The surface this nanobody covers is a helix and a neighbouring strand, together with the loops around them, on a DUF3509 domain-containing protein from Deinococcus. All structures and binding outcomes here come from computed models of the complex, and none has been measured.

Target sequence: MDMATFRHQVELADFPAGVEVSAHPEGQGWRLRAQGGSGGLELLLTDGAADMYGDAPAVSAALSQLRRQALAGLPDAHPDGTLERLVFVAD

Starting nanobody: EVQLAESGGGLVEPGGSLRLSCAASGRTFSISTLGWGRQAPGKQRELVATITTNGFKFYVDSVKGRFTISRDNAKNTVYLQMNSLKPEDTAVYYCNAILEGSYRNPERSWGQGTQVTVSS

Folding the sequences together gives this model.
């Protein structure tokens, strides 16, 4: 995943103010994070999903879902400070 | 406005299977995401699985490989096939929808819930 393309996709997604969006490599994919207020949501974009749908469409779909969840209400962080995490599955 | 009606909950032994259904009615054209959440006693509600109108599927780690979400667009119905059930899957399962149109921010709607109990 090209980070310049990622930043462009984040800008296009138009996340609400106060929500920070980042991406980090993680094993067999990328961990995307949307965080704000007392909560957040992580989304694992697996290499399998990117292979199935193509890099750009998979990133767009993952960011669109993160944005929808952020606007509809991010889940609270767990008591240990970790965030809820969804996995984008190829099938 | 969307109404969500869950069904399919029940009591099952560990290792068993259940299939949850949720029928959406009302202004269903606004639905961008259907899914399931669950809440066990004394815990916060958590997301379980979601599916978009394009068929993209997202699961929490603890159910990946055991649960399968699907939808029937003609019936505006979302399903959760739950296999290899464990006692820690015991919870009230809620259908949820994210409504999204051009006129306002996405809004979440929840059903009334269906009890799933995994116990010997």
């Amino acid at each position: 995943m090209d980070m310049a393309t990622f930043r462009h996709q984040v800008e296009l997604a138009d996340f609400p103010a106060g929500v920070e969006v980042s991406a980090h490599p993680e094993g067999q994919g990328w961990r995307l994070r949307a965080q704000g207020g007392s909560g957040g949501l992580e989304l694992l974009l697996t290499d399998g999903a990117a292979d199935m749908y193509g890099d750009a469409p998979a990133v767009s779909a993952a960011l669109s879902q993160l944005r929808r969840q952020a606007l509809a209400g991010l889940p609270d962080a767990h008591p240990d400070g970790t965030l809820e995490r969804l996995v984008f599955v190829a099938d | 406005e969307v109404q969500l009606a869950e069904s399919g909950g029940g009591l099952v032994e560990p290792g068993g299977s259940l299939r949850l259904s949720c029928a959406a009615s009302g202004r269903t054209f606004s639905i961008s995401t259907l899914g399931w959440g669950r809440q066990a006693p004394g815990k916060q509600r958590e997301l379980v699985a979601t599916i978009t109108t394009n068929g993209f599927k997202f699961y929490v780690d603890s159910v990946k490989g055991r649960f399968t979400i699907s939808r029937d667009n003609a019936k505006n119905t979302v399903y959760l096939q739950m296999n290899s059930l464990k006692p820690e899957d015991t919870a009230v399962y809620y259908c949820n929808a994210i409504l999204e149109g051009s006129y306002r921010n996405p809004e979440r709607s929840w059903g009334q819930g269906t009890q799933v109990t995994v116990s010997s």

Numbering is sequential along each chain, with no antibody scheme applied. At the start, the binder's CDR2 pairs backbone to backbone with the target around Val87 and Val89, while CDR1 and CDR3 meet the helix running from Ala61 to Ala72. Each round mutates the best design so far, called the template.

Round 1 combines p.Thr52Met, p.Tyr103Asp and p.Arg104Asn, and the modelled interaction gets stronger. In CDR2, Thr52 only grazes the target's Gln65 and Arg68, and the longer methionine extends that light contact to Ala61 and Ser64. In CDR3, position 103 stays clear of the target, while Asn104 begins to brush Arg67. Less positive charge may suit this arginine-bearing helix, but no single mutation can take the credit. All three enter the template, although binder Thr33 loses its hydrogen bond to Gln65.

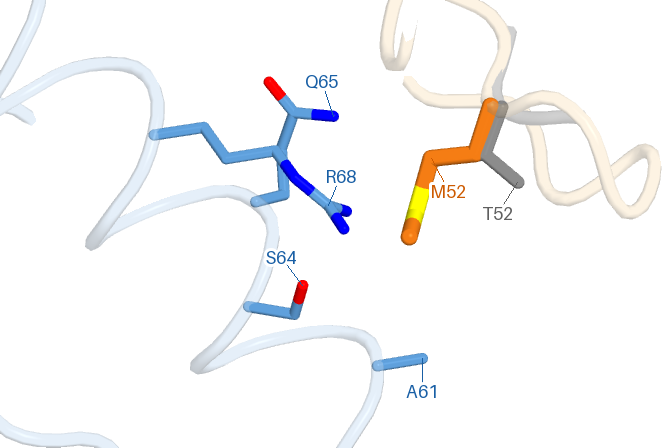
Close-up of p.Thr52Met by the target's Ala61, Ser64, Gln65 and Arg68, with the old side chain gray, the new one orange and target residues blue. The close-ups each come from a single predicted structure, whose polar contacts are dashed; some don't hold up in repeat predictions, and the text doesn't count them.

Round 2 tries p.Arg108Tyr in CDR3, and predicted affinity is much lower. The arginine hydrogen-bonds to the target's Gln69 and rests against Ala72. Tyrosine keeps Ala72, reaches Leu71 and bonds to the backbone of Arg68, but gives up Gln69. The new contacts apparently cannot replace what a long, flexible hydrogen-bond donor provides.

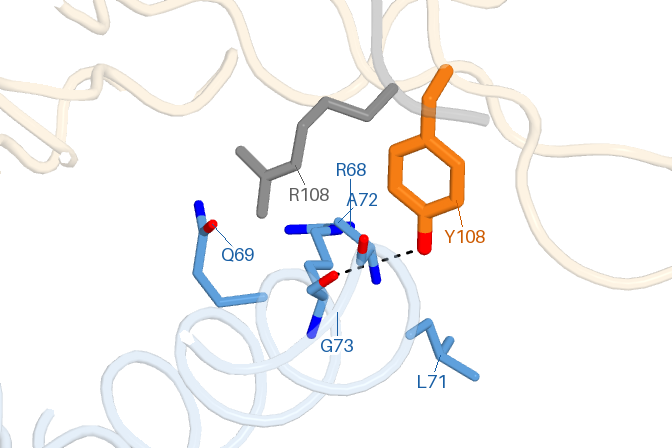
The p.Arg108Tyr site beside the target's Arg68, Gln69, Leu71 and Ala72.

Round 3 brings p.Arg108Phe, which comes out far behind in the prediction. The binder cannot be placed reliably, so there are no new contacts to read. Phenylalanine has no polar group to offer the target's Gln69, which may be part of the trouble.

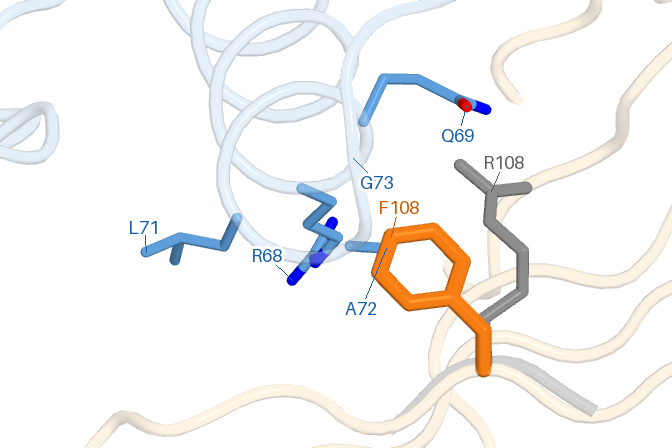
The p.Arg108Phe variant laid onto the earlier pose, near the target's Gln69, Leu71 and Ala72.

In round 4, p.Thr33Ser in CDR1 is expected to reduce affinity. Threonine lightly touches the target's Gln65 and Arg68, whereas serine reaches only Gln65. Since the hydroxyl remains, the missing methyl group is the likely cause.

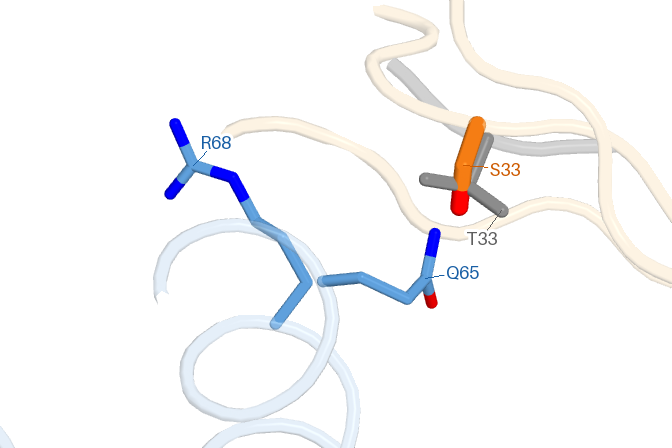
Position 33 in p.Thr33Ser, with the target's Gln65 and Arg68.

Round 5 joins p.Met52Ser, p.Ile98Val and p.Arg108Leu, and this variant is predicted to bind far more weakly. Its position on the target is uncertain. All three side chains shrink, including CDR3's Ile98, which in the template lies against the target's Arg68, Gln69 and Ala72. Losing Arg108 could be enough, though the effects cannot be separated.

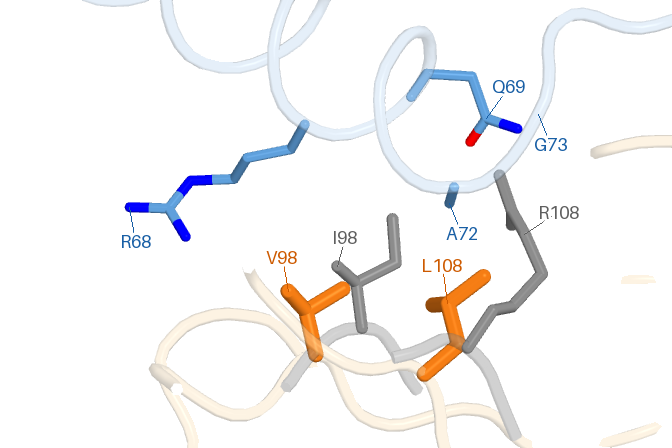
The p.Arg108Leu and p.Ile98Val sites by the target's Arg68, Gln69 and Ala72.

With p.Tyr59His in round 6, predicted affinity is essentially unchanged, so the template keeps tyrosine. Both versions of this CDR2 residue pair with the backbone of the target's Val87 and touch Val89. Histidine also leans on Val87, while binder Lys64 leaves both valines. Backbone pairing needs no particular side chain, which may explain the tolerance.

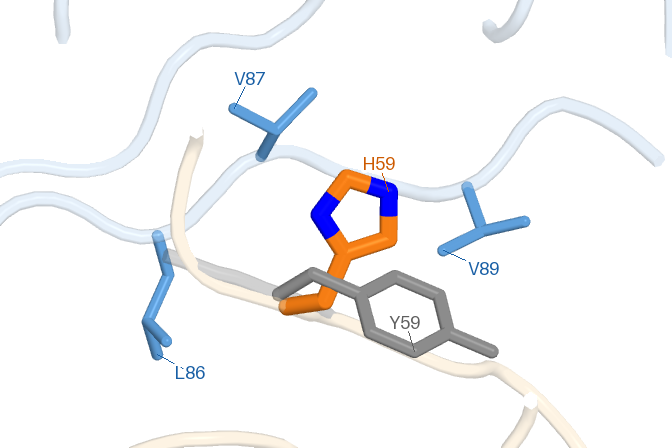
A view of p.Tyr59His alongside the target's Leu86, Val87 and Val89.

Round 7 tests p.Arg108His, and the modelled interaction gets much weaker. Histidine still meets the target's Ala72, but the hydrogen bond to Gln69 disappears, as does binder Ile98's contact with that residue. Polarity alone seems insufficient without arginine's reach or charge.

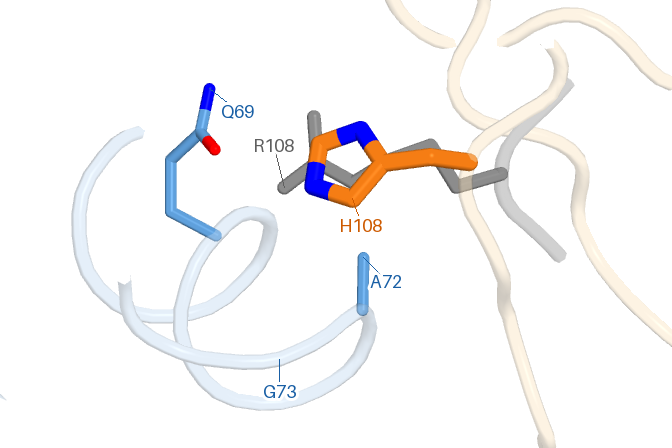
Position 108 in p.Arg108His, with the target's Gln69, Ala72 and Gly73.

Round 8 groups p.Phe58Leu, p.Ile98Val and p.Arg108Met, and the set comes out far behind in the prediction. No dependable binding arrangement emerges. In the template, CDR2's Phe58 nestles among the target's Leu43, Gln65, Leu86 and Phe88. Leucine offers less bulk there, valine shortens position 98, and methionine lacks arginine's donor groups, so any of them could contribute.

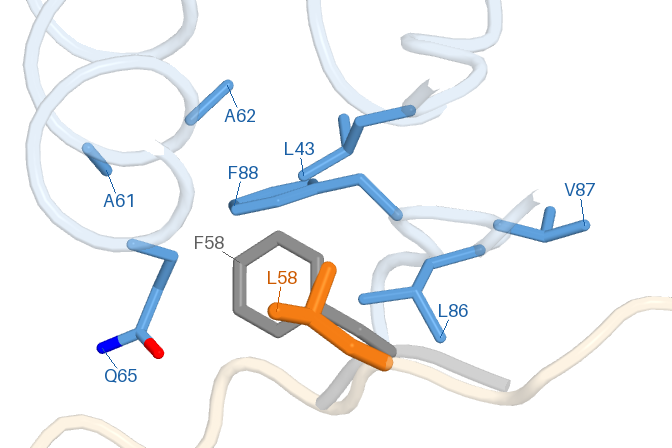
The p.Phe58Leu site among the target's Leu43, Gln65, Leu86 and Phe88.

The mutation in round 9 is p.Phe56Ser, which is expected to reduce affinity sharply. This CDR2 ring spans the target's Tyr53, Ala61 and Phe88, and serine retains only Phe88. A small polar side chain probably leaves much of that aromatic, water-avoiding patch uncovered.

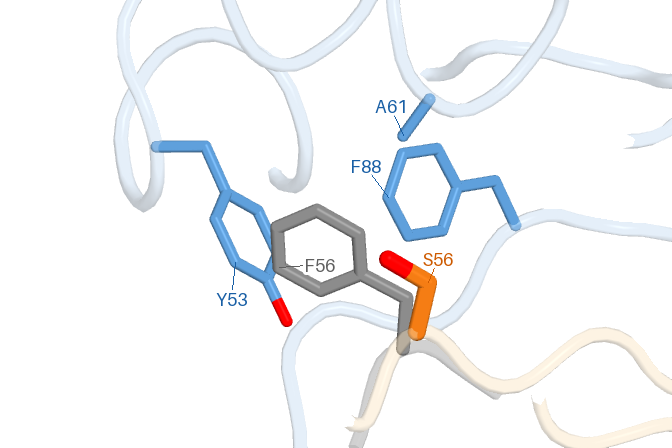
Close-up of p.Phe56Ser with the target's Tyr53, Ala61 and Phe88.

For round 10, p.Ser32Asp, p.Phe56Met and p.Lys57Ile go in together, and predicted affinity falls steeply. The model cannot settle where this binder sits. The mutations replace a serine that touches the target's Arg68, remove the ring at 56, and take away the charge that lets Lys57 form a salt bridge with the target's Asp91. Round 9 makes the ring a suspect, without proving it.

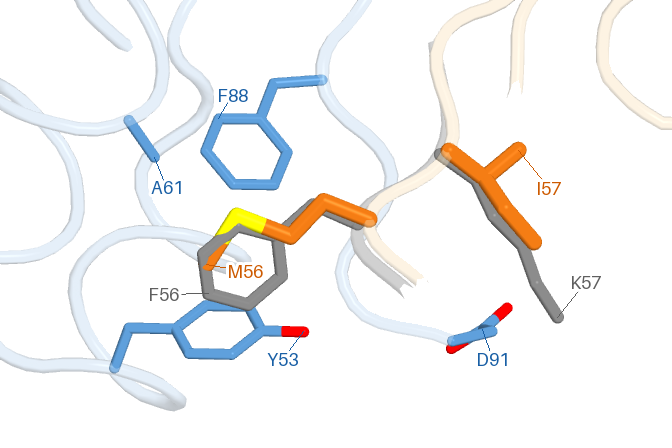
The p.Phe56Met and p.Lys57Ile sites near the target's Tyr53, Phe88 and Asp91.

Round 11 introduces p.Thr33Val, p.Thr50Val and p.Tyr59Trp, a combination predicted to bind more weakly. Val33 sits more firmly against the target's Gln65 and Arg68. Val50 in CDR2 still skims Gln65 and Gln69 but loses Leu86. Trp59 keeps the backbone pairing and covers Val87 and Val89 as binder Lys64 withdraws. Stripping two hydroxyls from beside the target's glutamines may be a cost, but the contacts show no clear culprit.

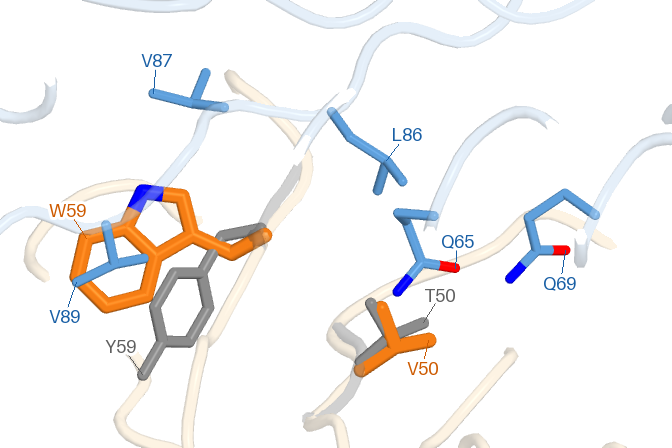
The p.Tyr59Trp and p.Thr50Val sites with the target's Gln65, Gln69, Val87 and Val89.

Round 12 makes p.Tyr59Arg, which comes out ahead in the prediction and joins the template. Arginine preserves the backbone pairing and lies along both of the target's valines, Val87 and Val89. Histidine and tryptophan do the same, so these contacts alone do not explain the gain. Shifts elsewhere may help: binder Glu46 is no longer close to the like-charged target Glu84, and binder Leu47 regains contact with Leu86. The salt bridge from binder Lys57 to Asp91 is lost.

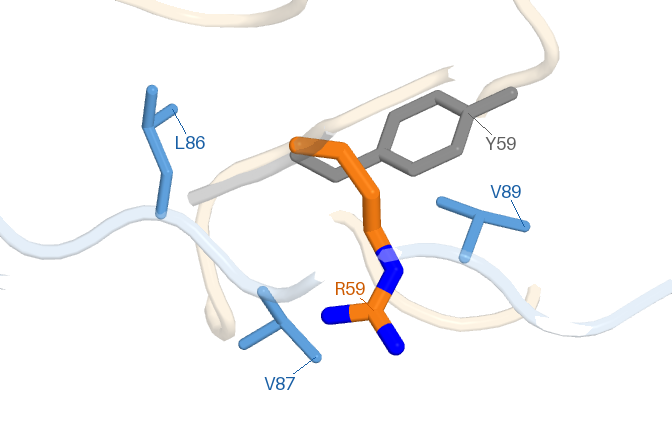
Position 59 in p.Tyr59Arg, next to the target's Leu86, Val87 and Val89.

In round 13, p.Thr50Tyr, p.Ile98Glu and p.Glu100Gln together make the modelled interaction far weaker. Tyr50 makes only glancing contact with the target's Gln65 and Gln69. Glu98 forms a salt bridge with Arg68, while CDR3's Gln100 loses the one that Glu100 had. The charge pair has merely moved, and isoleucine's snug fit against the helix is gone, which plausibly explains part of the drop.

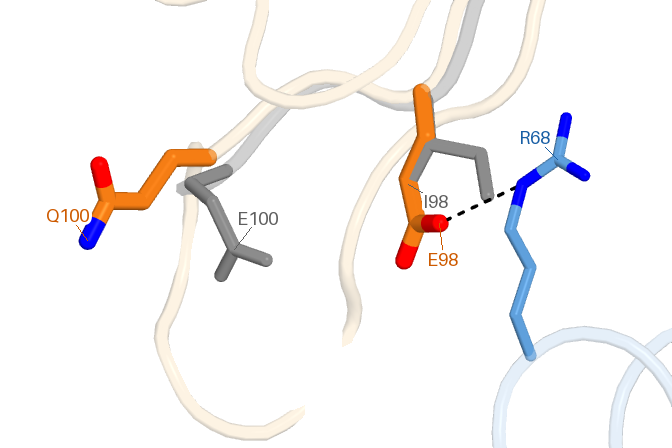
The p.Ile98Glu and p.Glu100Gln sites at the target's Arg68, with the old binder laid onto the new pose.

Round 14 takes p.Thr33Val alone, and predicted affinity stays level, leaving the template as it is. Valine turns a light touch on the target's Arg68 into a firmer one, and binder Thr50 gains a hydrogen bond to Gln65. Set beside the serine result, this suggests that a branched shape matters more at 33 than a hydroxyl.

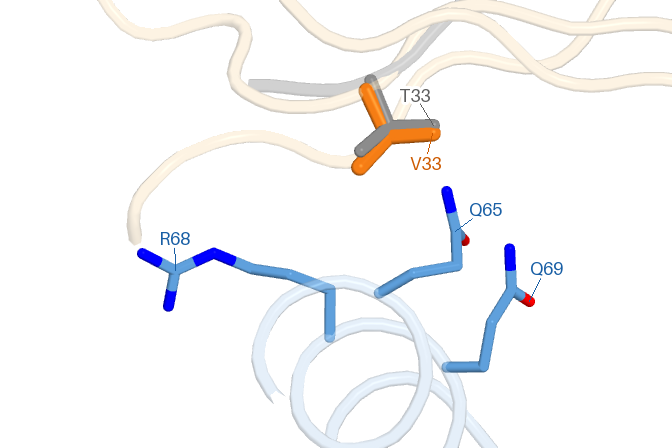
A view of p.Thr33Val with the target's Gln65, Arg68 and Gln69.

Round 15 changes CDR3 with p.Pro106Ala, which is expected to enhance affinity. Alanine touches the target's Leu71 just as proline does, but nearby binder Asn104 gains a hydrogen bond to the target's Asp14. Releasing proline's backbone constraint may let the loop settle into that position. The alanine is carried forward.

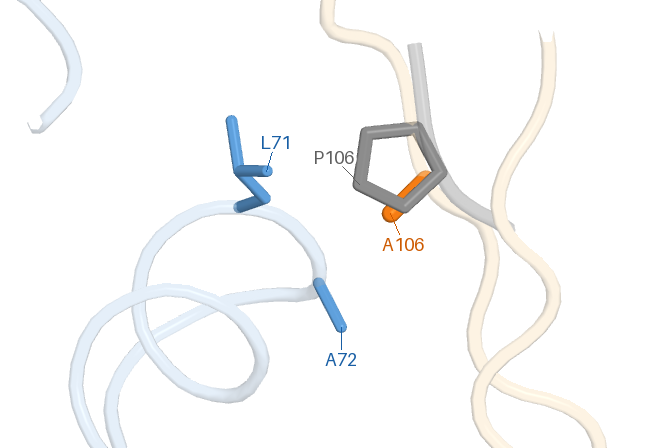
Close-up of p.Pro106Ala beside the target's Leu71 and Ala72.

With p.Asn104His in round 16, the prediction hardly moves, and asparagine stays. Asn104 hydrogen-bonds to the target's Asp14 and Arg67. Histidine bonds to both the side chain and backbone of Asp14 and leans on Leu71, but lets go of Arg67, while binder Gln44 loses its bond to the backbone of Asp76. The gains and losses appear to cancel.

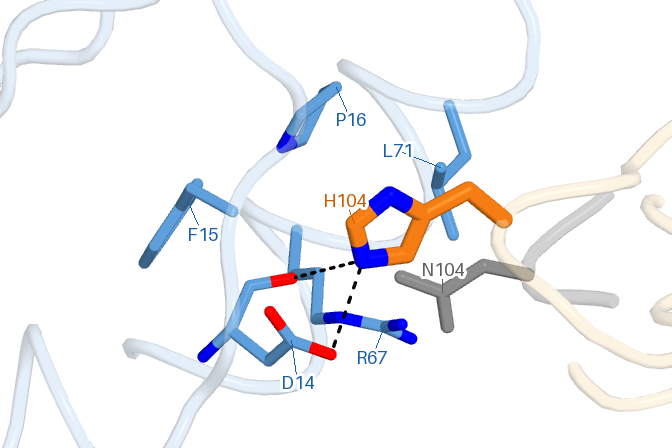
The p.Asn104His site with the target's Asp14, Arg67 and Leu71.

Round 17 applies p.Phe58Leu by itself, and the variant is predicted to bind much more weakly. Leucine still reaches the target's Leu43, Gln65, Leu86 and Phe88, but contact with Val87 goes, and binder Leu47 parts from Leu41. The contacts change little for so large a drop, which suggests that the flat ring fills this pocket in a way leucine cannot.

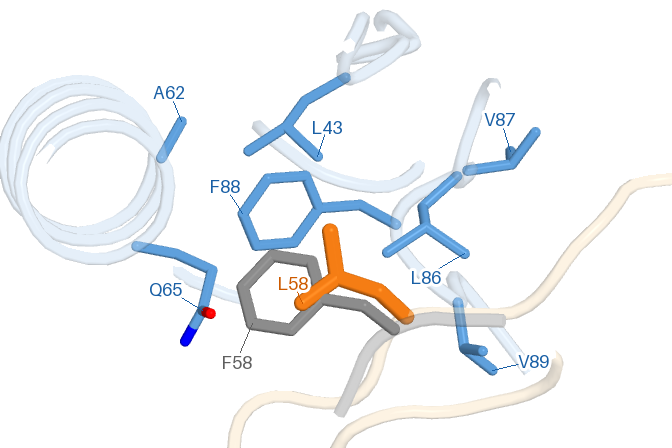
Position 58 in p.Phe58Leu, amid the target's Leu43, Gln65, Leu86, Val87 and Phe88.

Round 18 isolates p.Ile98Glu, and predicted affinity is far lower. Glutamate trades isoleucine's contacts with the target's Arg68, Gln69 and Ala72 for a salt bridge to Arg68. Binder Ser32, Gln44 and Leu47 also lose contacts, and Glu46 again approaches the target's Glu84. With Glu100 already serving Arg68, another acid seems poor compensation for the lost nonpolar surface.

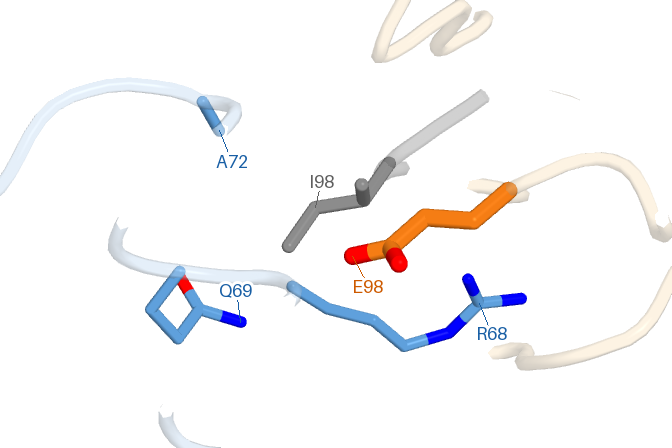
A view of p.Ile98Glu against the target's Arg68, Gln69 and Ala72.

Round 19 tries p.Phe58Trp, which comes out behind in the prediction. Tryptophan keeps all of phenylalanine's partners and adds the target's Leu45 and Ala62, yet binder Leu47 again loses Leu41. The deficit is milder than with leucine, so the pocket seems to favor an aromatic ring, with phenylalanine the closer fit.

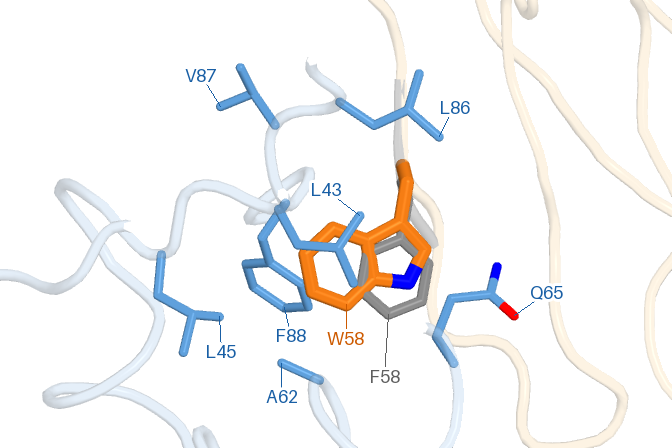
The p.Phe58Trp site among the target's Leu43, Leu45, Ala62, Leu86 and Phe88.

The best design overall is the template from round 15, carrying p.Thr52Met, p.Tyr59Arg, p.Tyr103Asp, p.Arg104Asn and p.Pro106Ala. It is predicted to bind far more tightly than the starting nanobody, and its interface is modelled with confidence.

Final sequence: EVQLAESGGGLVEPGGSLRLSCAASGRTFSISTLGWGRQAPGKQRELVATIMTNGFKFRVDSVKGRFTISRDNAKNTVYLQMNSLKPEDTAVYYCNAILEGSDNNAERSWGQGTQVTVSS

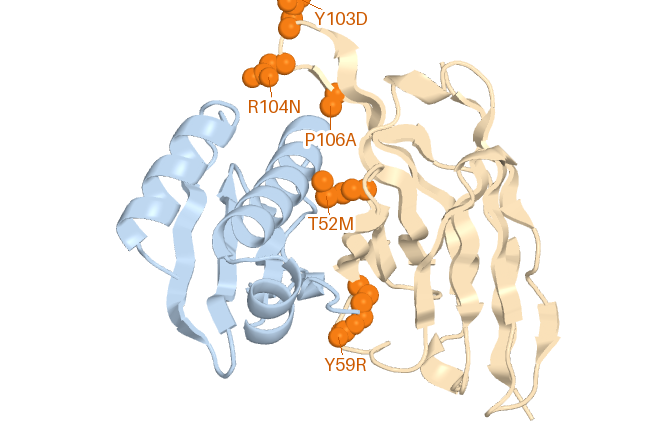
The whole final complex, with the target pale blue, the binder pale orange and the side chains that differ from the start as orange spheres.

On the strand side of this target, the predictions favor phenylalanine at binder positions 56 and 58, one covering the target's Tyr53, Ala61 and Phe88 and the other filling the pocket by Leu43 and Leu86. Binder residues 57 and 59 maintain backbone pairing with Val89 and Val87, and arginine does best among the side chains tried at 59.

Along the helix, the models favor nonpolar Ile98 against the target's Arg68, Gln69 and Ala72, and Arg108 bonding to Gln69 and, in the final design, the backbone of Gly73. They also prefer a branched residue at 33, alanine over proline at 106, and a hydrogen-bonding side chain at 104 facing Asp14. Met52, Asp103 and the Glu100 salt bridge are present in the best design, but their individual worth is untested.

The changes to avoid, by these predictions, are replacing Arg108, shrinking either phenylalanine, enlarging Phe58 and putting an acid at 98. An added contact or salt bridge is no guarantee of higher predicted affinity when it displaces a side chain that already fits.